Student: A lone histidine sits in a loop at this site, among aliphatic, polar and charged side chains. The target is N-acetylglutamate synthase from Pseudomonadota, or possibly one domain of it: MNLNLNNKKFVNAKNTSNGEVSHETVFNYYQVGECIEATYSGGSITNGHLLGFMTSEKTFTMAYHHINQMNELRIGECNTEIEIQANGKIKLIENWQWRNGDCSTGESILIEI

The starting binder is a nanobody: AVQLQASGGGFVQPGGSLRLSCAASGFDFGNVYMGWFRQAPGKEREFVSAISSDGGTTYYADSVKGRFTISRDNSKNTVYLQMNSLRAEDTATYYCAALFDVDADQRDQEAYIYWGQGTQVTVSS

In silico complex, binder last:
């Protein structure tokens, strides 16, 4: 079965404390072929965007950038594993790294809503 | 926005009964597990009960088994906790919460990301 993220919405279920995405942040994903993009906003995020591509049948890599509520541009990269939950909804397991600021790493989980 | 509103608490004598309700909005209620937790003054918040998204599986803390019954009505976006044979040690603020990661441990409060404001249950003669 081909995984397809097109027109799916996600919320953050867990994030390490050095991240800015929270459960108030909503992600709108789009996918054409192996190209993936999303917009996100809510919580401390004014406006965010990511662009990436599939690296296997269930993984993708992406770069993201957003403006937070303090008017700072935050930039990062992420490797994501796609899982299907028991209820058929998608779970995204994200291993991300800031590419500005302290360049720290983190982990987060998004759940399809 | 996600909202969970718990109600139905009150004062009751030992041996009495109460039914708590938690009305949910802002998400697809039928795709999430729901849980009840409680916190007595000076104590840590503890797991009480949980129910699967379709209502087919229920979970209970040992201290409430046989006395409390969790149920849900997905047509009303509401989860319930029927509390019978109440005891003084059941006195607490009761919170409902939503679990979106259905593969997580249903007893782990850290896995629940949305929480209601709570409703007070006081069991006293």
């Amino acid at each position: 079965m081909n995984l397809n993220l097109n027109n799916k919405k996600f919320v953050n279920a867990k994030n390490t404390s050095n991240g800015e995405v929270s459960h108030e942040t909503v992600f709108n994903y789009y996918q054409v072929g192996e190209c993936i993009e999303a917009t996100y906003s809510g919580g401390s995020i004014t406006n965010g965007h990511l662009l990436g591509f599939m690296t296997s049948e269930k993984t993708f890599t992406m770069a993201y950038h957003h403006i937070n509520q303090m008017n700072e541009l935050r930039i990062g990269e992420c490797n994501t594993e796609i899982e299907i939950q028991a209820n058929g909804k998608i779970k995204l397991i994200e291993n991300w790294q800031w590419r500005n600021g302290d360049c720290s790493t983190g982990e987060s989980i998004l759940i399809e809503i | 926005a996600v909202q969970l509103q718990a109600s139905g608490g009150g004062f009751v004598q030992p041996g009495g009964s109460l039914r708590l309700s938690c009305a949910a909005s802002g998400f697809d209620f039928g795709n999430v597990y729901m849980g009840w937790f409680r916190q007595a003054p000076g104590k840590e918040r503890e797991f009480v009960s949980a129910i699967s998204s379709d209502g087919g599986t229920t979970y209970y803390a040992d201290s409430v088994k046989g006395r409390f019954t969790i149920s849900r009505d997905n047509s009303k976006n509401t989860v319930y906790l029927q509390m019978n044979s109440l005891r003084a040690e059941d006195t607490a603020t009761y919170y409902c919460a939503a679990l979106f990661d259905v593969d997580a441990d249903q007893r782990d409060q850290e896995a629940y990301i949305y929480w209601g404001q709570g409703t007070q249950v006081t069991v006293s003669s």

How should I read its variants?

Tutor: Every structure and every shift in binding is computed, with no measurement to confirm it. Each variant is compared with the parent, the best design so far. Numbering runs sequentially along each chain and follows no antibody scheme.

Student: What does Val102Ile, in the binder's CDR3, do to complex formation?

Tutor: Complex formation is predicted to be favoured, and this variant becomes the parent. The start has no reliable modelled pose, whereas Ile102 rests against target Gln85 and Asn87, its backbone hydrogen-bonding to Gln85. The extra carbon may help seat the loop.

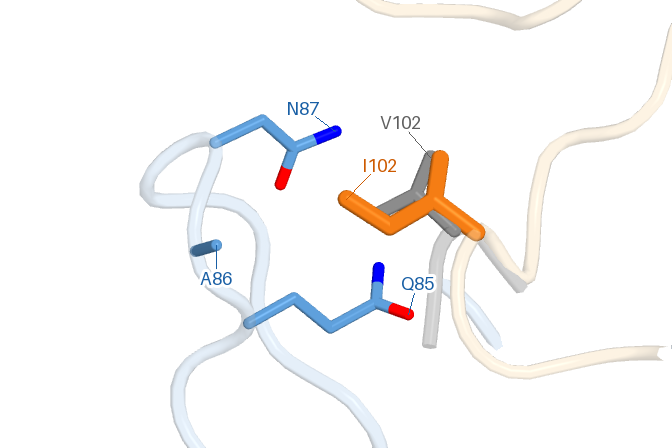
Val102Ile, with the old side chain gray, the new one orange, and target Gln85, Ala86 and Asn87 blue. Throughout, dashed lines are the polar contacts of just the one model drawn; some don't hold up in repeat predictions, and the text doesn't count them.

Student: Would Asn31Leu, in CDR1, help or hurt?

Tutor: Neither, really, in the prediction, so the parent stays. Both residues lie against target Lys89 and hydrogen-bond to target Asn87 through their backbone. Binder Asp28 loses its salt bridge to Lys89, at no evident net cost.

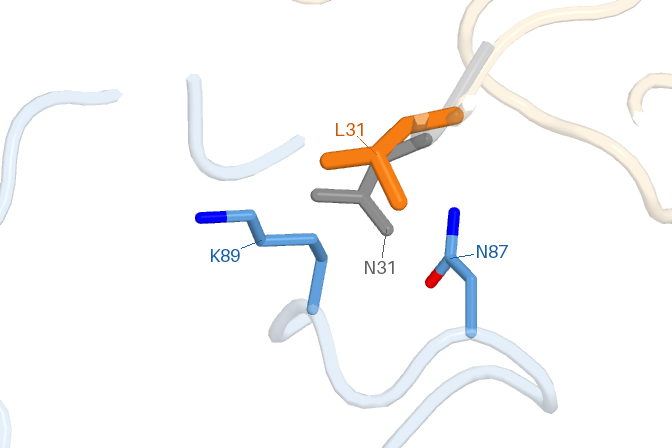
Asn31Leu beside target Asn87 and Lys89.

Student: Does Tyr114Val, in CDR3, strengthen, weaken or preserve binding?

Tutor: Preserves it, by this estimate, and the edit is not kept. Tyrosine only grazes the target's Val11 and Ile113, and valine makes no lasting contact, so there seems little to lose.

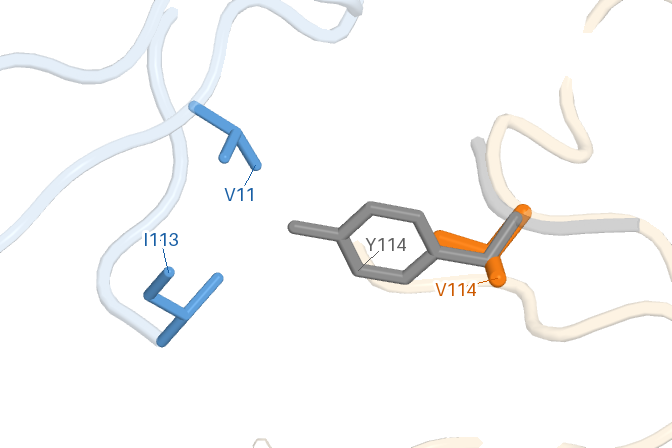
Tyr114Val with target Val11 and Ile113.

Student: With Ile113His in its own CDR3, would the binder hold on more firmly?

Tutor: No, less firmly, as modelled. Isoleucine fits against target Val11, Ala13 and His23, the loop histidine. The new side chain trades Ala13 for Asn12 and adds hydrogen bonds to His23 and the target backbone. These may not repay the cost of taking a polar ring out of water.

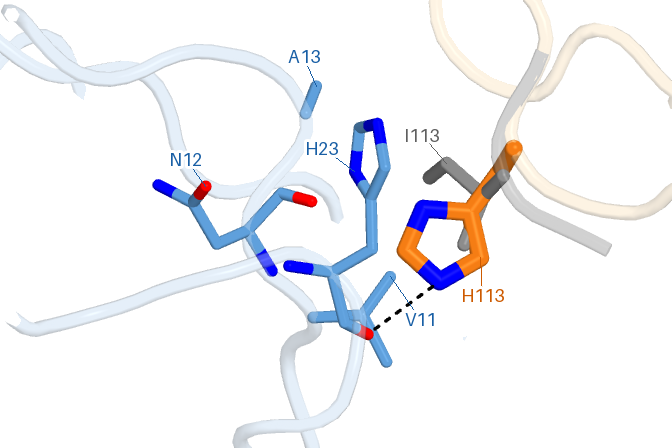
Binder Ile113His with target Val11, Asn12, Ala13 and His23.

Student: Does Ile113Tyr gain or lose affinity?

Tutor: It loses predicted affinity, so isoleucine stays. Its contacts with target Val11, Ala13 and His23 give way to an uncertain pose. Both replacements suggest that this patch prefers an aliphatic side chain to a polar ring.

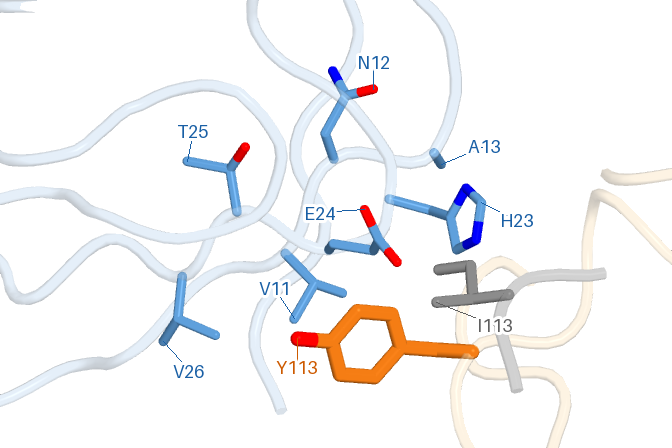
Binder Ile113Tyr near target Val11, Ala13, His23 and their neighbours.

Student: How does Asp28Trp, in CDR1, affect complex formation?

Tutor: It is predicted to be strongly disfavoured. Aspartate pairs with target Lys89, while tryptophan leaves no dependable pose. Since Asn31Leu loses that salt bridge harmlessly, the ring's bulk or the removal of the charge itself may contribute.

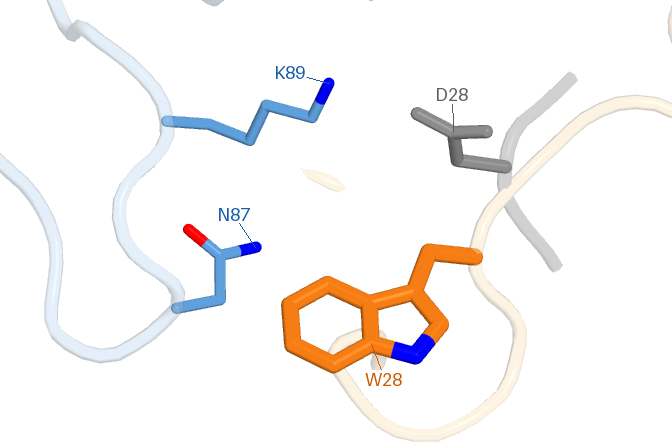
Asp28Trp beside target Asn87 and Lys89.

Student: Would Asp101Trp, in CDR3, help or hurt?

Tutor: Hurt, and badly, the prediction says. Aspartate forms a salt bridge with target Lys91 and leans on target Ile111. The variant cannot be placed reliably, plausibly because a large neutral ring replaces a compact partner for the lysine.

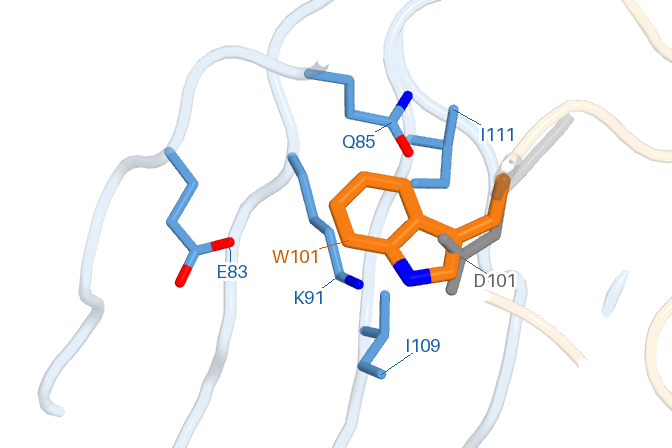
Asp101Trp laid onto the parent's pose, with target Glu83, Gln85, Lys91, Ile109 and Ile111.

Student: What is your estimate for Glu110Asn, also in CDR3?

Tutor: Binding is preserved, by this estimate, and the parent stands. Either residue only brushes target Ala13 and His23, so the charge seems dispensable. Elsewhere, binder Asp101 gains packing against target Lys91.

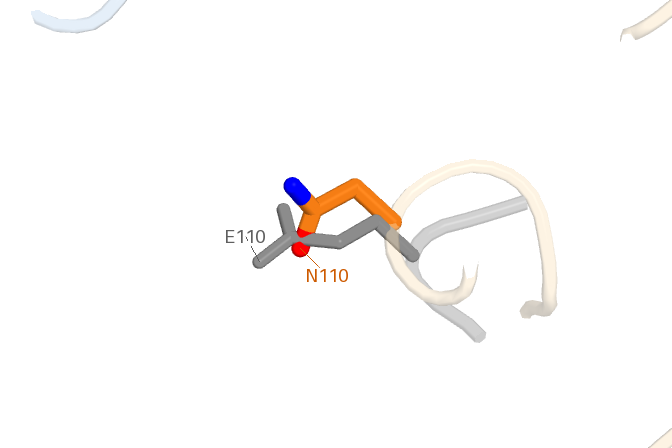
Glu110Asn, with no target residue close enough to draw.

Student: Would Asp103Glu, in the same loop, give a firmer hold?

Tutor: No, the modelled hold is about as firm as before, and aspartate stays. Both acids pair with target Lys91 while sitting near the like charge of target Glu83, so attraction and repulsion both persist. Binder Asp101 again picks up packing against Lys91.

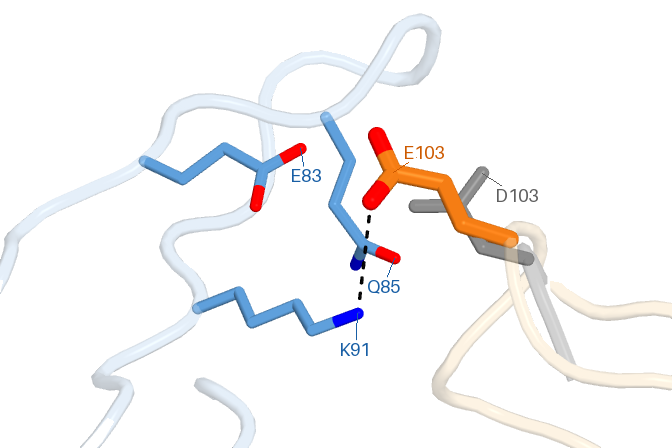
Asp103Glu with target Glu83, Gln85 and Lys91.

Student: Does Tyr114Trp gain or lose affinity?

Tutor: Neither; predicted affinity is conserved, and the parent is unchanged. Tryptophan settles against target Val11, which tyrosine only skims, and binder Ile102 gains contact with target Ala86. Added contact need not improve a design.

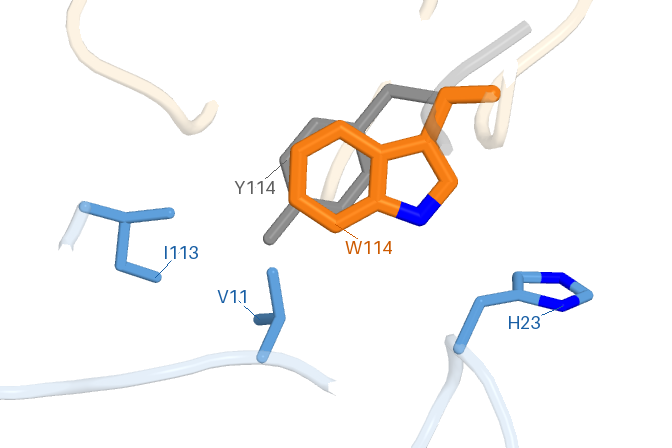
Tyr114Trp with target Val11, His23 and Ile113.

Student: What is the outlook for complex formation with Glu110Trp?

Tutor: It is predicted to be disfavoured. Glutamate scarcely reaches target Ala13 and His23, yet tryptophan leaves the pose unresolved. Those faint contacts do not explain the loss.

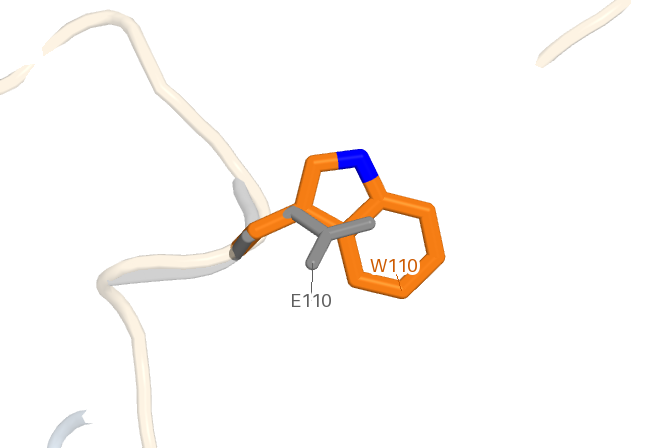
Glu110Trp, with no target residue near enough to show.

Student: Would Phe100Leu, in CDR3, help or hurt?

Tutor: Help, according to the prediction, and it joins Val102Ile in the parent. Phenylalanine lies against the target's Ile111 and Ile113, while leucine keeps only Ile111. A smaller hydrophobic side chain may fit more easily, though the contacts alone do not account for the gain.

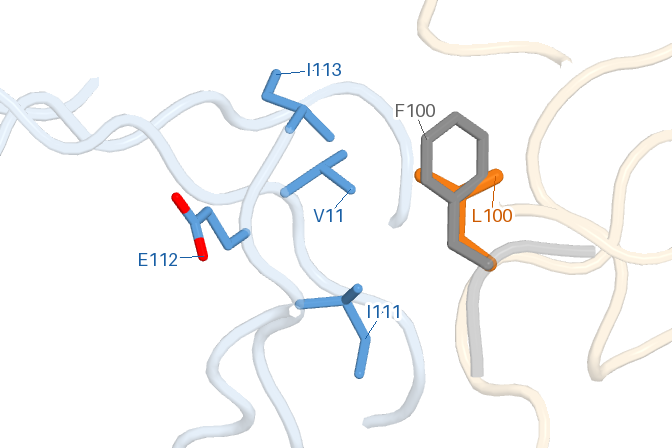
Phe100Leu with target Val11, Ile111, Glu112 and Ile113.

Student: Does Ile102Ser strengthen, weaken or preserve binding?

Tutor: Weakens it, by this estimate. In this parent, isoleucine rests on target Asn87, whereas serine merely brushes target Gln85. It is probably too small to supply the same packing.

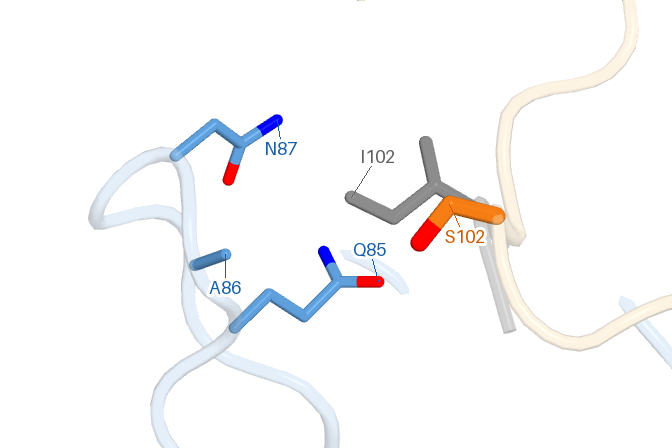
Ile102Ser beside target Gln85, Ala86 and Asn87.

Student: Would the binder hold more firmly with Ile102His?

Tutor: No, less firmly, as computed, so isoleucine remains. Histidine still meets target Asn87, but binder Asp28 loses its salt bridge to target Lys89. That loss is tolerated in Asn31Leu, so histidine's shape or polarity may matter too.

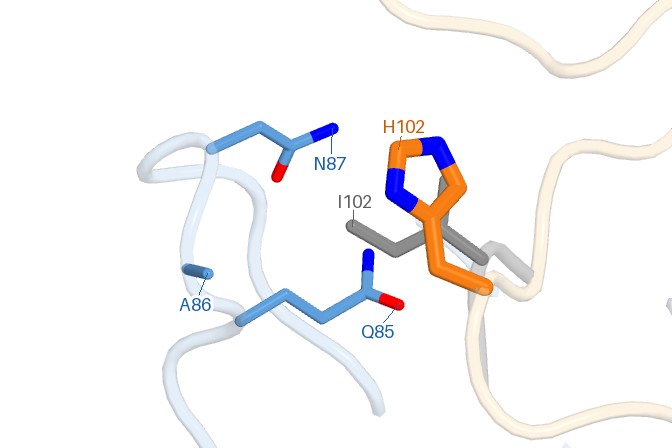
Ile102His beside target Gln85, Ala86 and Asn87.

Student: Does Asn31Ser gain or lose affinity against the parent?

Tutor: It gains predicted affinity and is carried forward. Serine keeps the backbone hydrogen bond to target Asn87 and the contact with target Lys89, shedding the packing against Asn87 that asparagine has in this parent. Perhaps a smaller side chain sits more comfortably beside that loop.

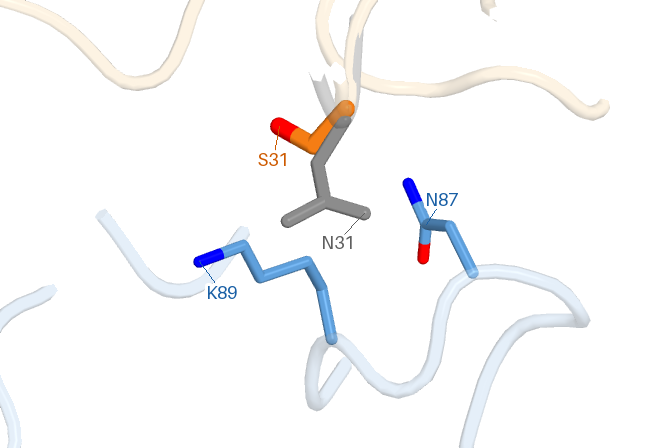
Asn31Ser beside target Asn87 and Lys89.

Student: What does Asp103Phe do to complex formation?

Tutor: It is predicted to be heavily disfavoured. The salt bridge to target Lys91 disappears, and phenylalanine only skims target Gln85 and Ala86. That pairing apparently outweighs both relief from the repulsion of target Glu83 and a new hydrogen bond from the binder's Leu100 backbone to Gln85.

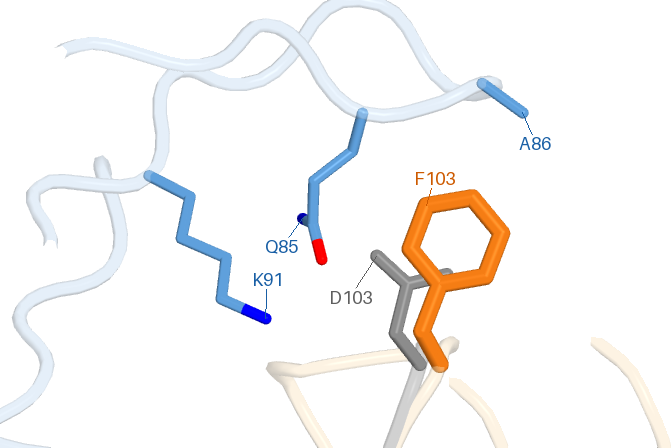
Asp103Phe with target Gln85, Ala86 and Lys91.

Student: Would Ser31Glu help or hurt?

Tutor: Hurt, in the model. The backbone bond to target Asn87 and the packing against target Lys89 persist, but the acid forms no salt bridge with that lysine. The unchanged contacts leave the loss unexplained.

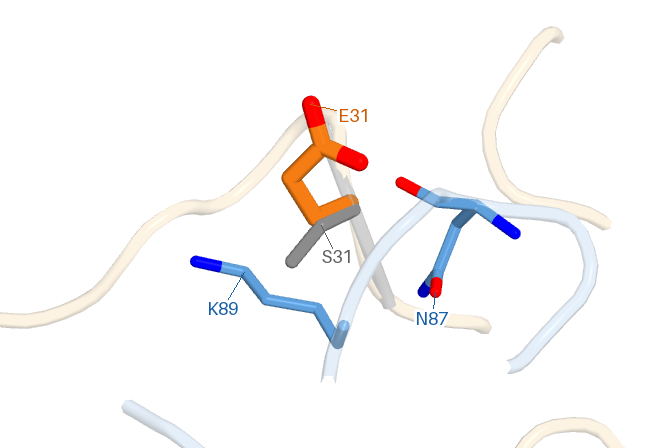
Ser31Glu beside target Asn87 and Lys89.

Student: What is your best estimate for Asp101Glu?

Tutor: Binding is expected to be preserved, so aspartate stays. Glutamate retains the salt bridge to target Lys91 and the packing against Lys91 and Ile111. It also pairs with target Lys14 and reaches target Ile109, while the binder's Leu100 backbone bonds to target Gln85. Ordering a longer, more flexible side chain may offset these additions.

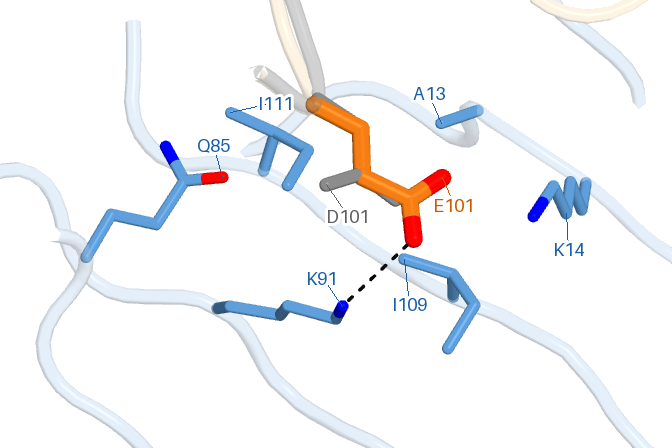
Asp101Glu with target residues including Lys14, Gln85, Lys91, Ile109 and Ile111.

Student: Would Asp101Pro make the binder hold more firmly?

Tutor: No, far less firmly, by prediction, and no trustworthy pose emerges. Proline cannot replace aspartate's salt bridge to target Lys91, and it constrains the backbone. With glutamate tolerated and tryptophan also very costly, the negative charge looks like the key feature.

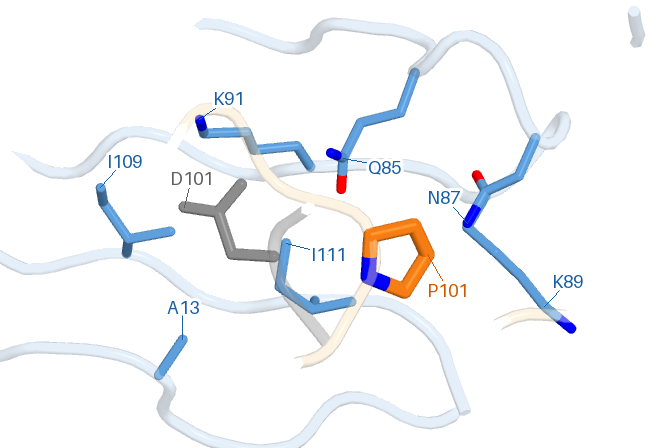
Asp101Pro laid onto the parent's pose, with target residues including Lys89, Lys91, Ile109 and Ile111.

Student: Which design comes out best overall?

Tutor: The one combining Asn31Ser, Phe100Leu and Val102Ile. It has a confidently modelled interface and is predicted to bind far better than the start: AVQLQASGGGFVQPGGSLRLSCAASGFDFGSVYMGWFRQAPGKEREFVSAISSDGGTTYYADSVKGRFTISRDNSKNTVYLQMNSLRAEDTATYYCAALLDIDADQRDQEAYIYWGQGTQVTVSS

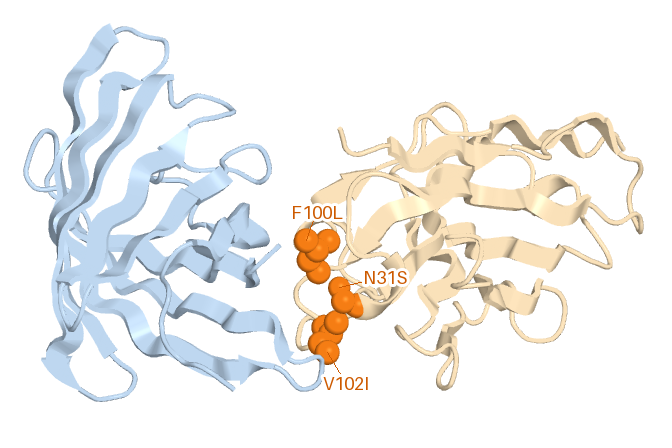
The whole final complex, with the target pale blue, the binder pale orange, and the side chains from Asn31Ser, Phe100Leu and Val102Ile as orange spheres.

Student: So what does this target want from a binder?

Tutor: The predictions favour acids facing its strand lysines: binder Asp28 at Lys89, and binder Asp101 and Asp103 at Lys91, with glutamate serving about equally at 101 or 103. They also favour aliphatic packing, with binder Leu100 on target Ile111, binder Ile102 on target Gln85 and Asn87, and binder Ile113 on target Val11, Ala13 and His23. At binder position 31, whose backbone bonds to target Asn87, small serine does best of the residues tried.

Binder position 114 is tolerant, and 110, whose backbone bonds to target His23 in the final model, accepts asparagine. The predictions argue against bulky aromatics in place of the acids at 28, 101, 103 or 110, and against proline at 101, glutamate at 31, serine or histidine at 102, and polar rings at the binder's 113.